How a nanobody meets a cysteine cluster protein: a walk through its variants

We began with a bacterial YkgJ family cysteine cluster protein as the target and a nanobody as the binder. The structures and the outcomes in this talk were all calculated, and only experiments could confirm the binding effects described. Residues were numbered sequentially along each chain shown, not by an antibody scheme.

Target sequence: MARMAKRAEKQEDLRFECTECGLCCTRRGKYAHVYLEDAEVDALARFLSLSRRAFLRRFTFVDELGWRQLRFPEQACPFLDQASGRCRVYPARPVQCRTFPFWREMIGPRGWTAEAKSLCEGVGRGRRYSRGEVEALFAQMDEWDGG
Starting nanobody: QVQLVESGGGPVEAGGSLRLSCAASGRTKRLLAMAWFRQAPGKEREFLSVLSWRNGSTSIADSVKGRFTMSRDPAKITVYLQMNGLKPEDTAVYYCAAMRRFGISSSDSEGSYGDWGQGTQVTVSS

Predicted complex (target, then binder):
Amino acid sequence: MARMAKRAEKQEDLRFECTECGLCCTRRGKYAHVYLEDAEVDALARFLSLSRRAFLRRFTFVDELGWRQLRFPEQACPFLDQASGRCRVYPARPVQCRTFPFWREMIGPRGWTAEAKSLCEGVGRGRRYSRGEVEALFAQMDEWDGG
Amino acid sequence: QVQLVESGGGPVEAGGSLRLSCAASGRTKRLLAMAWFRQAPGKEREFLSVLSWRNGSTSIADSVKGRFTMSRDPAKITVYLQMNGLKPEDTAVYYCAAMRRFGISSSDSEGSYGDWGQGTQVTVSS
């Protein structure tokens, strides 16, 4: 049974695997800001066996607009293991990090955008994510974004 | 995927006042800030003002400080730009912009804003 080429191209364009490259975890001027809600602060603090107050002091700051962000000392996430490229808090990642690169902004009509490819080595590699899986990831960001 | 609708533009005589409105709808849960920009013919888009959705504080560009003020109605998810003492140099298309989950650049950079309205024309006659 023949399949339309445009459907096959869309499925192949949505491949992803984490290669532990660390690119999404480095601050590049205008690129990486990780915003933390109270629930995400609590989850990270719990994972690290820190009090909320200790976690806030060591790992966060309040920006010029009043929003809480993760600190990026020396332009890298404090939880990036530089030697391995792994995230030390992977199971407790904030929603922003947990859903990356599956953001609506990173996926266009023909698949991964050039920006997505520049931010993540694993875009276009690894297993295929079905439309349903992609939509479930979008729904997580939708709930986080739009309530 | 924040929809932004500007209104309140139009012709006005020099020295006059206008109040622009921008209503936000859609995915507003993570709205970090809303801002006003303008673009005069043949010029680059210019930052005017930003309002933090966290606490309502505002910052105004030096070029319009003292004449323009930004405010909000949080219940309507709407921001306003009050423009007083208008000059012919203020003639431009005025754009509302929303910053959701990325403060990628400074709040006065258009690259920090992912959602934009279609704009409303303000024309100031002498």

The starting design was modelled with all three of its binding loops on the target. In the first loop, the binder's Arg27 paired with the target's Asp142, Arg30 paired with Glu37, and Leu32 lay against Tyr35 and Trp67. In the second loop, Ser52 hydrogen-bonded to the backbone of the target's Leu65, while Arg54 rested on Gly66 and Trp67. The long third loop brought Arg100 and Arg101 to the acidic Glu105 and Asp145, and set Phe102 against Gln96 and Trp103. So the site offered acidic patches, exposed aromatic rings and a strand edge with free backbone groups. This was the first running best.

The first variant carried I104V, in the third loop, and its computed binding was essentially unchanged. The binder's Ile104 had touched the target's Lys30 with its side chain and hydrogen-bonded to His33 through its backbone. Val104 kept the backbone bond but lost the Lys30 contact, perhaps because valine is shorter. The running best stayed as it was.

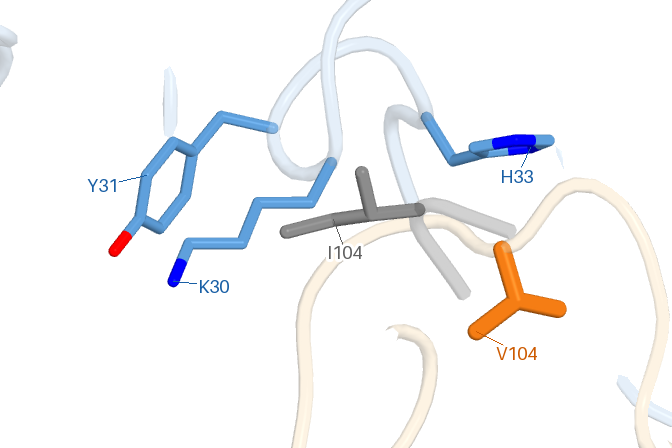
Close-up of I104V, with the old side chain in gray, the new one in orange and the target's Lys30, Tyr31 and His33 in blue. These views use one predicted model apiece and draw its polar contacts as dashes; the text follows the consensus of the predictions, so the two can differ.

Next came S52L, in the second loop, and the modelled interface deteriorated badly. Ser52 had used its side chain to hydrogen-bond to the backbone of the target's Leu65. Leucine has no polar group to replace that bond, which probably mattered. The model could not place Leu52 reliably, so its own contacts can't be read. The swap was dropped.

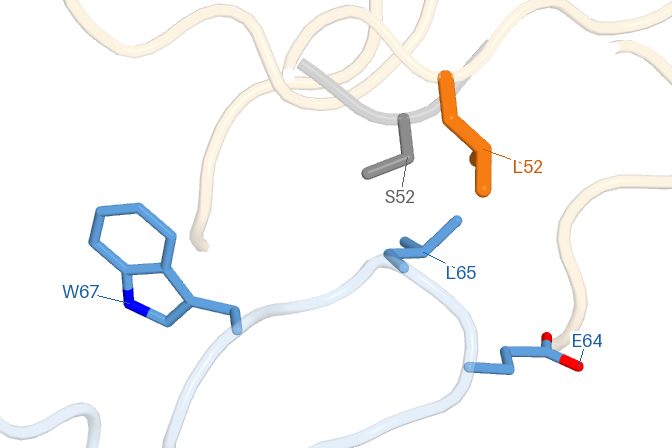
Close-up of S52L, with the target's Glu64, Leu65 and Trp67.

R100H, in the third loop, came out level with the running best in the prediction. Arg100 had formed salt bridges with the target's Glu105 and Asp145, and His100 held no lasting contact at all. Losing two charge pairs at no visible cost suggests that they contributed little overall. The binder's Phe102 did pick up a contact with Met141. The starting design remained the running best.

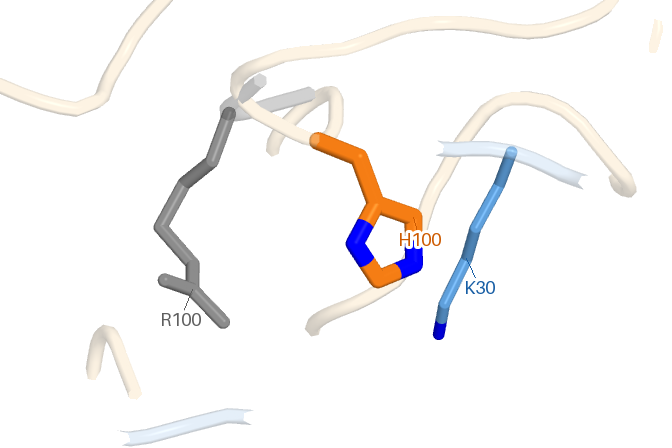
Close-up of R100H, with the old binder laid onto the new pose and the target's Lys30 drawn.

The R54H variant changed the second loop and was predicted to impair binding. Arg54 had lain along the target's Gly66 and Trp67. Histidine is shorter and mostly uncharged, so it may not have covered that surface as well, though its modelled position was too uncertain to say what it touched. The swap was not kept.

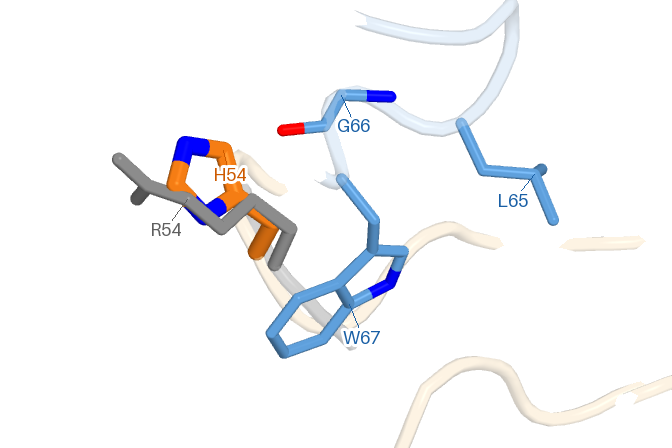
Close-up of R54H, with the target's Leu65, Gly66 and Trp67.

Two third-loop swaps were then made together, F102R and S105R, and the pair was computed to be unfavorable. Phe102 had sat against the target's Gln96 and Trp103. Arg102 turned instead to Tyr35, Trp67 and Trp144 and paired with Glu37, while Arg105 leaned on Glu105, where Ser105 had made only slight contact with His33. The whole pose shifted, and the binder's Arg27 lost its salt bridge with Asp142. New contacts therefore came at the expense of old ones, and the two swaps can't be judged separately. The running best did not change.

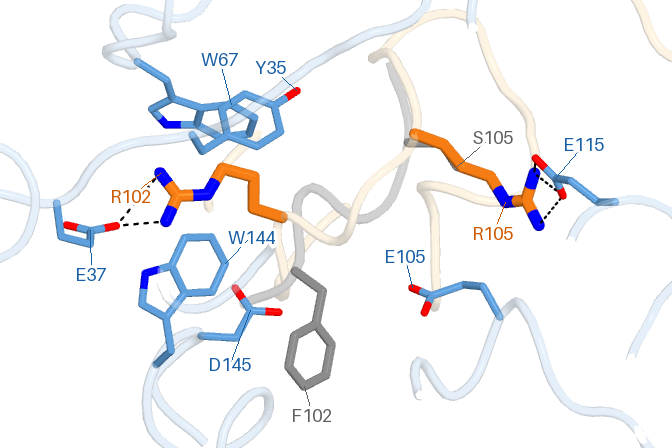
Close-up of F102R and S105R, with the old binder laid onto the new pose and the target's Tyr35, Glu37, Trp67, Glu105, Glu115, Trp144 and Asp145.

Another pair joined R27H in the first loop to S105R in the third, and it fell behind in the prediction. Arg27 had paired with the target's Asp142 despite sitting near the like-charged Arg104. His27 made no steady contact, plausibly because it is mostly neutral. Arg105 found a salt bridge with Glu115, but the pose moved again and the binder's Arg30 lost its pairing with Glu37. Which swap did the harm is unknown, and neither was carried forward.

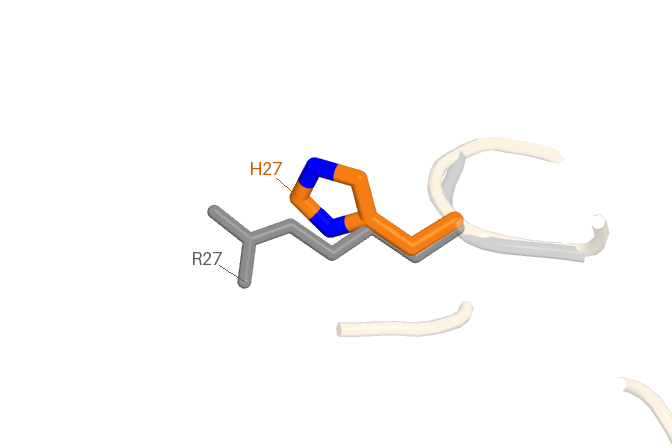
Close-up of R27H, with the old binder laid onto the new pose and no target residue near enough to be drawn.

W53L, in the second loop, improved the modelled interface and became the new running best. The contacts at the site itself don't explain why: Trp53 had only grazed the target's Trp67, and Leu53 did the same. The visible changes were elsewhere. The binder's Arg30 left Glu37 for a salt bridge with Glu105 and a contact with Met141, and Arg101 reached Tyr35. Whether those shifts caused the gain is uncertain.

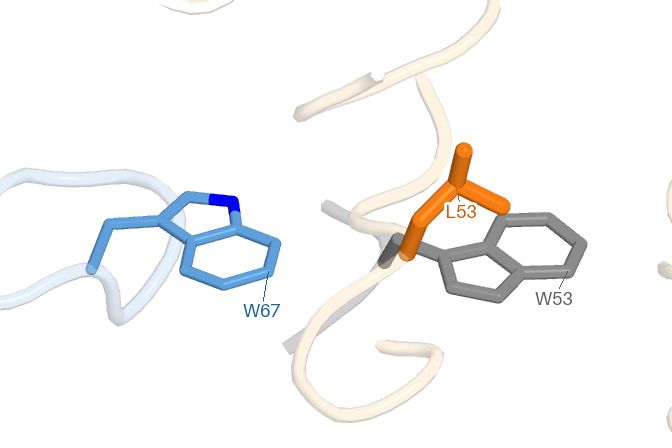
Close-up of W53L, with the target's Trp67.

On that new base, a variant combined L31R in the first loop with F102W in the third, and computed binding went down. Leu31 had brushed the target's Trp67, whereas Arg31 formed a salt bridge and a backbone hydrogen bond with Asp145. Phe102 now touched Tyr31, Gln96, Trp103, Glu105 and Met141, and Trp102 gave up Gln96 and Trp103. The binder's Arg30 also lost its salt bridge with Glu105. One new charge pair evidently didn't make up for the rest, but the blame can't be divided between the swaps. The W53L design stayed in front.

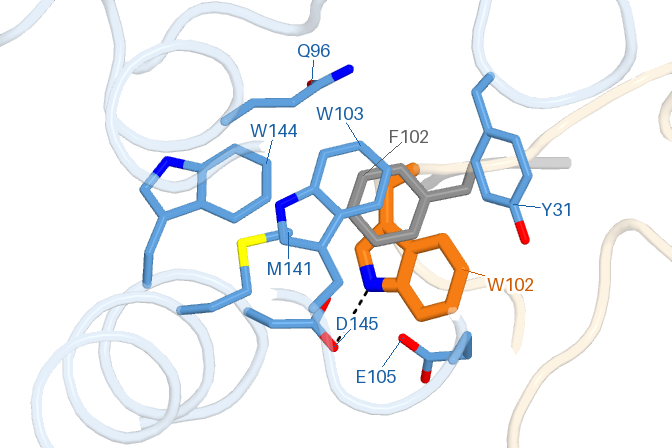
Close-up of F102W, with the target's Tyr31, Gln96, Trp103, Glu105, Met141, Trp144 and Asp145.

With R101M, in the third loop, the variant came out ahead in the prediction and took over as the running best. By this stage Arg101 was lying against the target's Tyr35, Met141 and Trp144. Met101 kept all three and added Gln96. A flexible, uncharged side chain probably suits this largely greasy pocket better than a charged one.

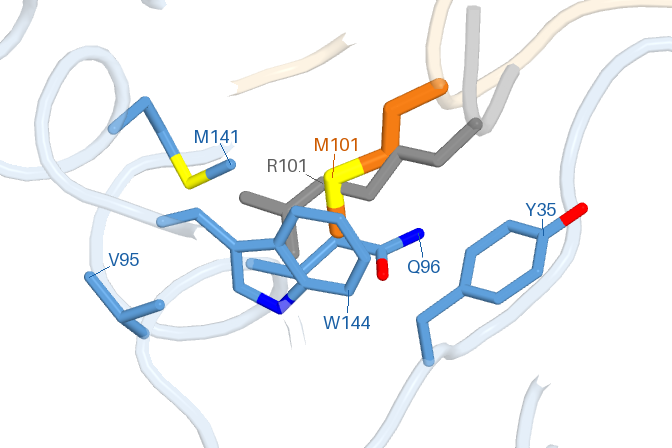
Close-up of R101M, with the target's Tyr35, Val95, Gln96, Met141 and Trp144.

R54K and I104V were then introduced together, and computed binding went up, making this the running best. Lys54 reproduced what Arg54 had been doing: it lay on the target's Gly66 and Trp67 and hydrogen-bonded to the backbone of Gly146. Val104 formed backbone hydrogen bonds with Lys30 and His33. Elsewhere, the binder's Arg30 paired with Asp142 and Arg100 with Glu105. I104V alone had been neutral in the starting design, which hints at a role for lysine, but the background had changed since then, so the credit stays shared.

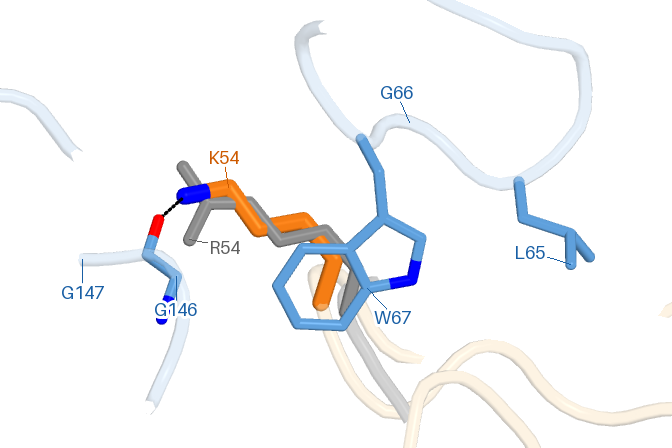
Close-up of R54K, with the target's Leu65, Gly66, Trp67, Gly146 and Gly147.

K54P returned to that second-loop position, and the prediction turned sharply against it. Lys54 had covered the target's Gly66 and Trp67 and bonded to Gly146. Proline is short, with no polar or charged group on its side chain, so it probably could not do the same job. Its placement was too unsure to describe further. Lys54 was retained.

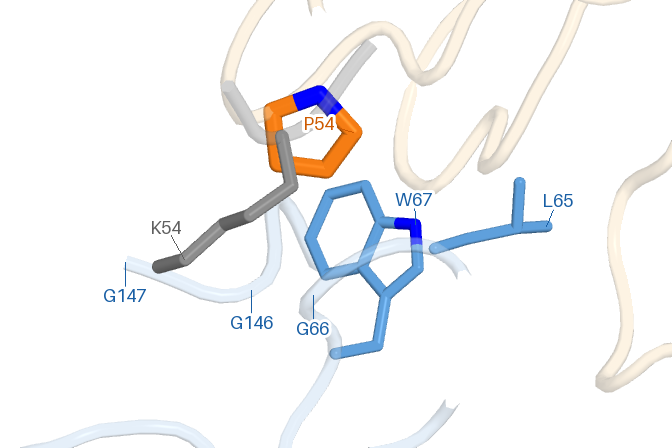
Close-up of K54P, with the variant laid onto the earlier design's pose and the target's Leu65, Gly66, Trp67, Gly146 and Gly147.

F102K, in the third loop, was predicted to impair binding. Phe102 had spread over the target's Tyr31, Gln96, Trp103, Glu105 and Met141, but Lys102 kept only Trp103. Losing an aromatic ring from a patch that includes two others is a likely reason. The binder's Arg30 also dropped its salt bridge with Asp142. Phe102 stayed in the running best.

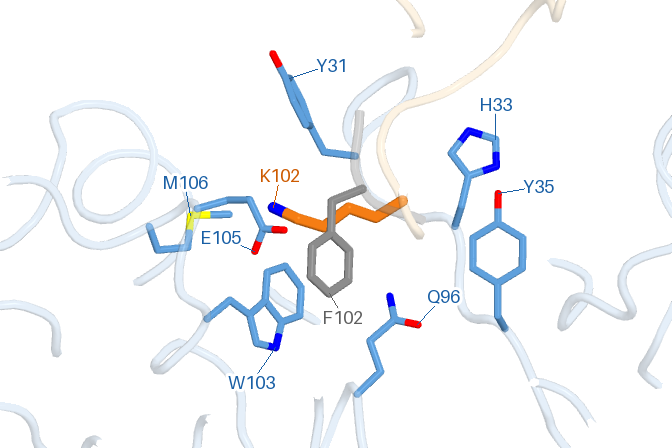
Close-up of F102K, with the target's Tyr31, His33, Tyr35, Gln96, Trp103, Glu105 and Met106.

K54Q tried a polar, uncharged side chain in the second loop, and its computed binding dropped heavily. Gln54 still lay on the target's Gly66 and Trp67, yet the hydrogen bond to the backbone of Gly146 was gone. Packing alone was apparently not enough here, and the loss of positive charge may have added to the damage. The swap was rejected.

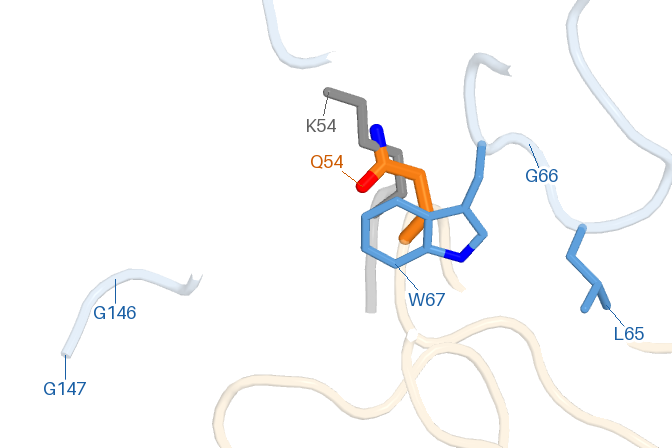
Close-up of K54Q, with the target's Leu65, Gly66, Trp67, Gly146 and Gly147.

S52G, also in the second loop, was computed to be strongly unfavorable. Ser52 had both touched the target's Leu65 and hydrogen-bonded to its backbone. Gly52, with no side chain to offer, did little more than graze it. The binder's Met99 lost Leu65 too, and Arg30 lost Asp142. Ser52 was kept.

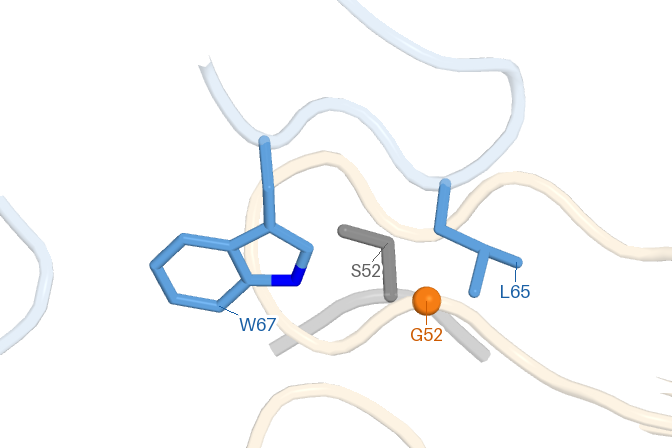
Close-up of S52G, with the target's Leu65 and Trp67.

The L32Y variant, in the first loop, came out behind. Leu32 had nestled among the target's Tyr35, Trp67 and Trp144. Tyr32 gave up Trp144 but gained Leu65 and a hydrogen bond to Asp63, and kept its backbone bond to Trp67. Those local contacts don't account for the decline. The binder's Lys29 and Arg30 did lose their contacts with Glu143 and Asp142, which may be part of the story. The running best held.

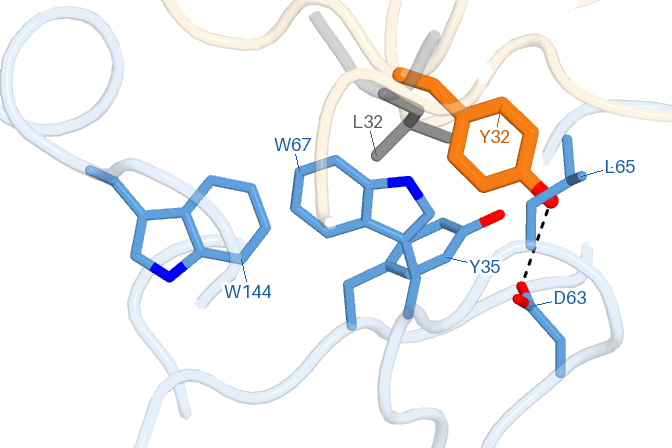
Close-up of L32Y, with the target's Tyr35, Asp63, Leu65, Trp67 and Trp144.

R100N and D108T, both in the third loop, were tested together and left the prediction about where it was. Arg100 had formed a salt bridge with the target's Glu105, and Asn100 replaced it with a hydrogen bond. Neither Asp108 nor Thr108 made steady contact. Asparagine's polar side chain seems to have been an adequate stand-in, and the running best was left unchanged.

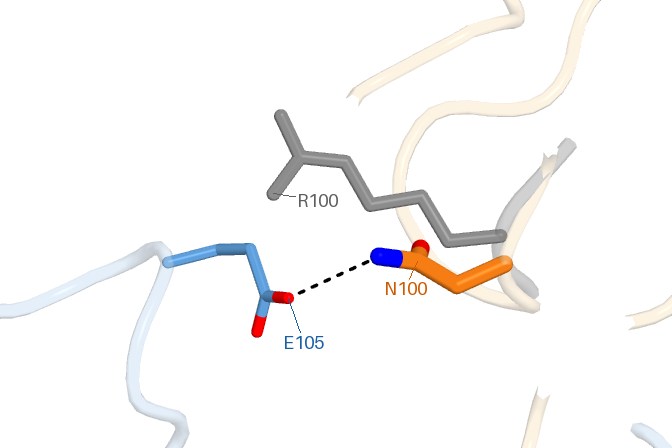
Close-up of R100N, with the target's Glu105.

The overall best was therefore the starting design with W53L, R54K, R101M and I104V. It was predicted to bind far better than the start, with moderate confidence in its modelled interface.

Final nanobody: QVQLVESGGGPVEAGGSLRLSCAASGRTKRLLAMAWFRQAPGKEREFLSVLSLKNGSTSIADSVKGRFTMSRDPAKITVYLQMNGLKPEDTAVYYCAAMRMFGVSSSDSEGSYGDWGQGTQVTVSS

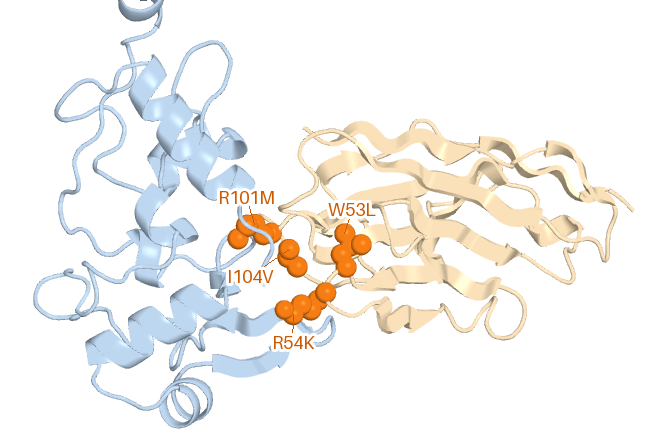
The whole final complex, with the target in pale blue, the binder in pale orange and the side chains that differ from the start as orange spheres.

What, then, did the predictions favor against this target? At binder position 52, they favored a small side chain that can hydrogen-bond to the backbone of Leu65: serine did this, and both leucine and glycine were heavily penalized. At 54, they favored a long, positively charged side chain over Gly66 and Trp67, reaching the backbone of Gly146. Arginine and lysine served, while histidine, glutamine and proline did not. At 102, phenylalanine against Tyr31, Gln96 and Trp103 was the safest choice. Lysine alone was worse, and arginine and tryptophan also fell short, though each came with a second swap.

At 101, an uncharged, flexible methionine suited Tyr35, Met141 and Trp144 better than arginine. At 32, leucine was preferred to tyrosine among the aromatic residues. At 53, leucine beat tryptophan for reasons the contacts leave open. Positions 100 and 104 were forgiving: histidine matched arginine at 100, asparagine did so alongside another swap, and valine could replace isoleucine at 104. Arg27 and Arg30 faced acidic residues in the final model, but Arg27 was changed only as part of a pair and Arg30 never was, so their importance is inferred. The predictions also advise caution about adding arginines at the rim: S105R and L31R each gained a salt bridge or a new contact, yet every combination containing them lost ground.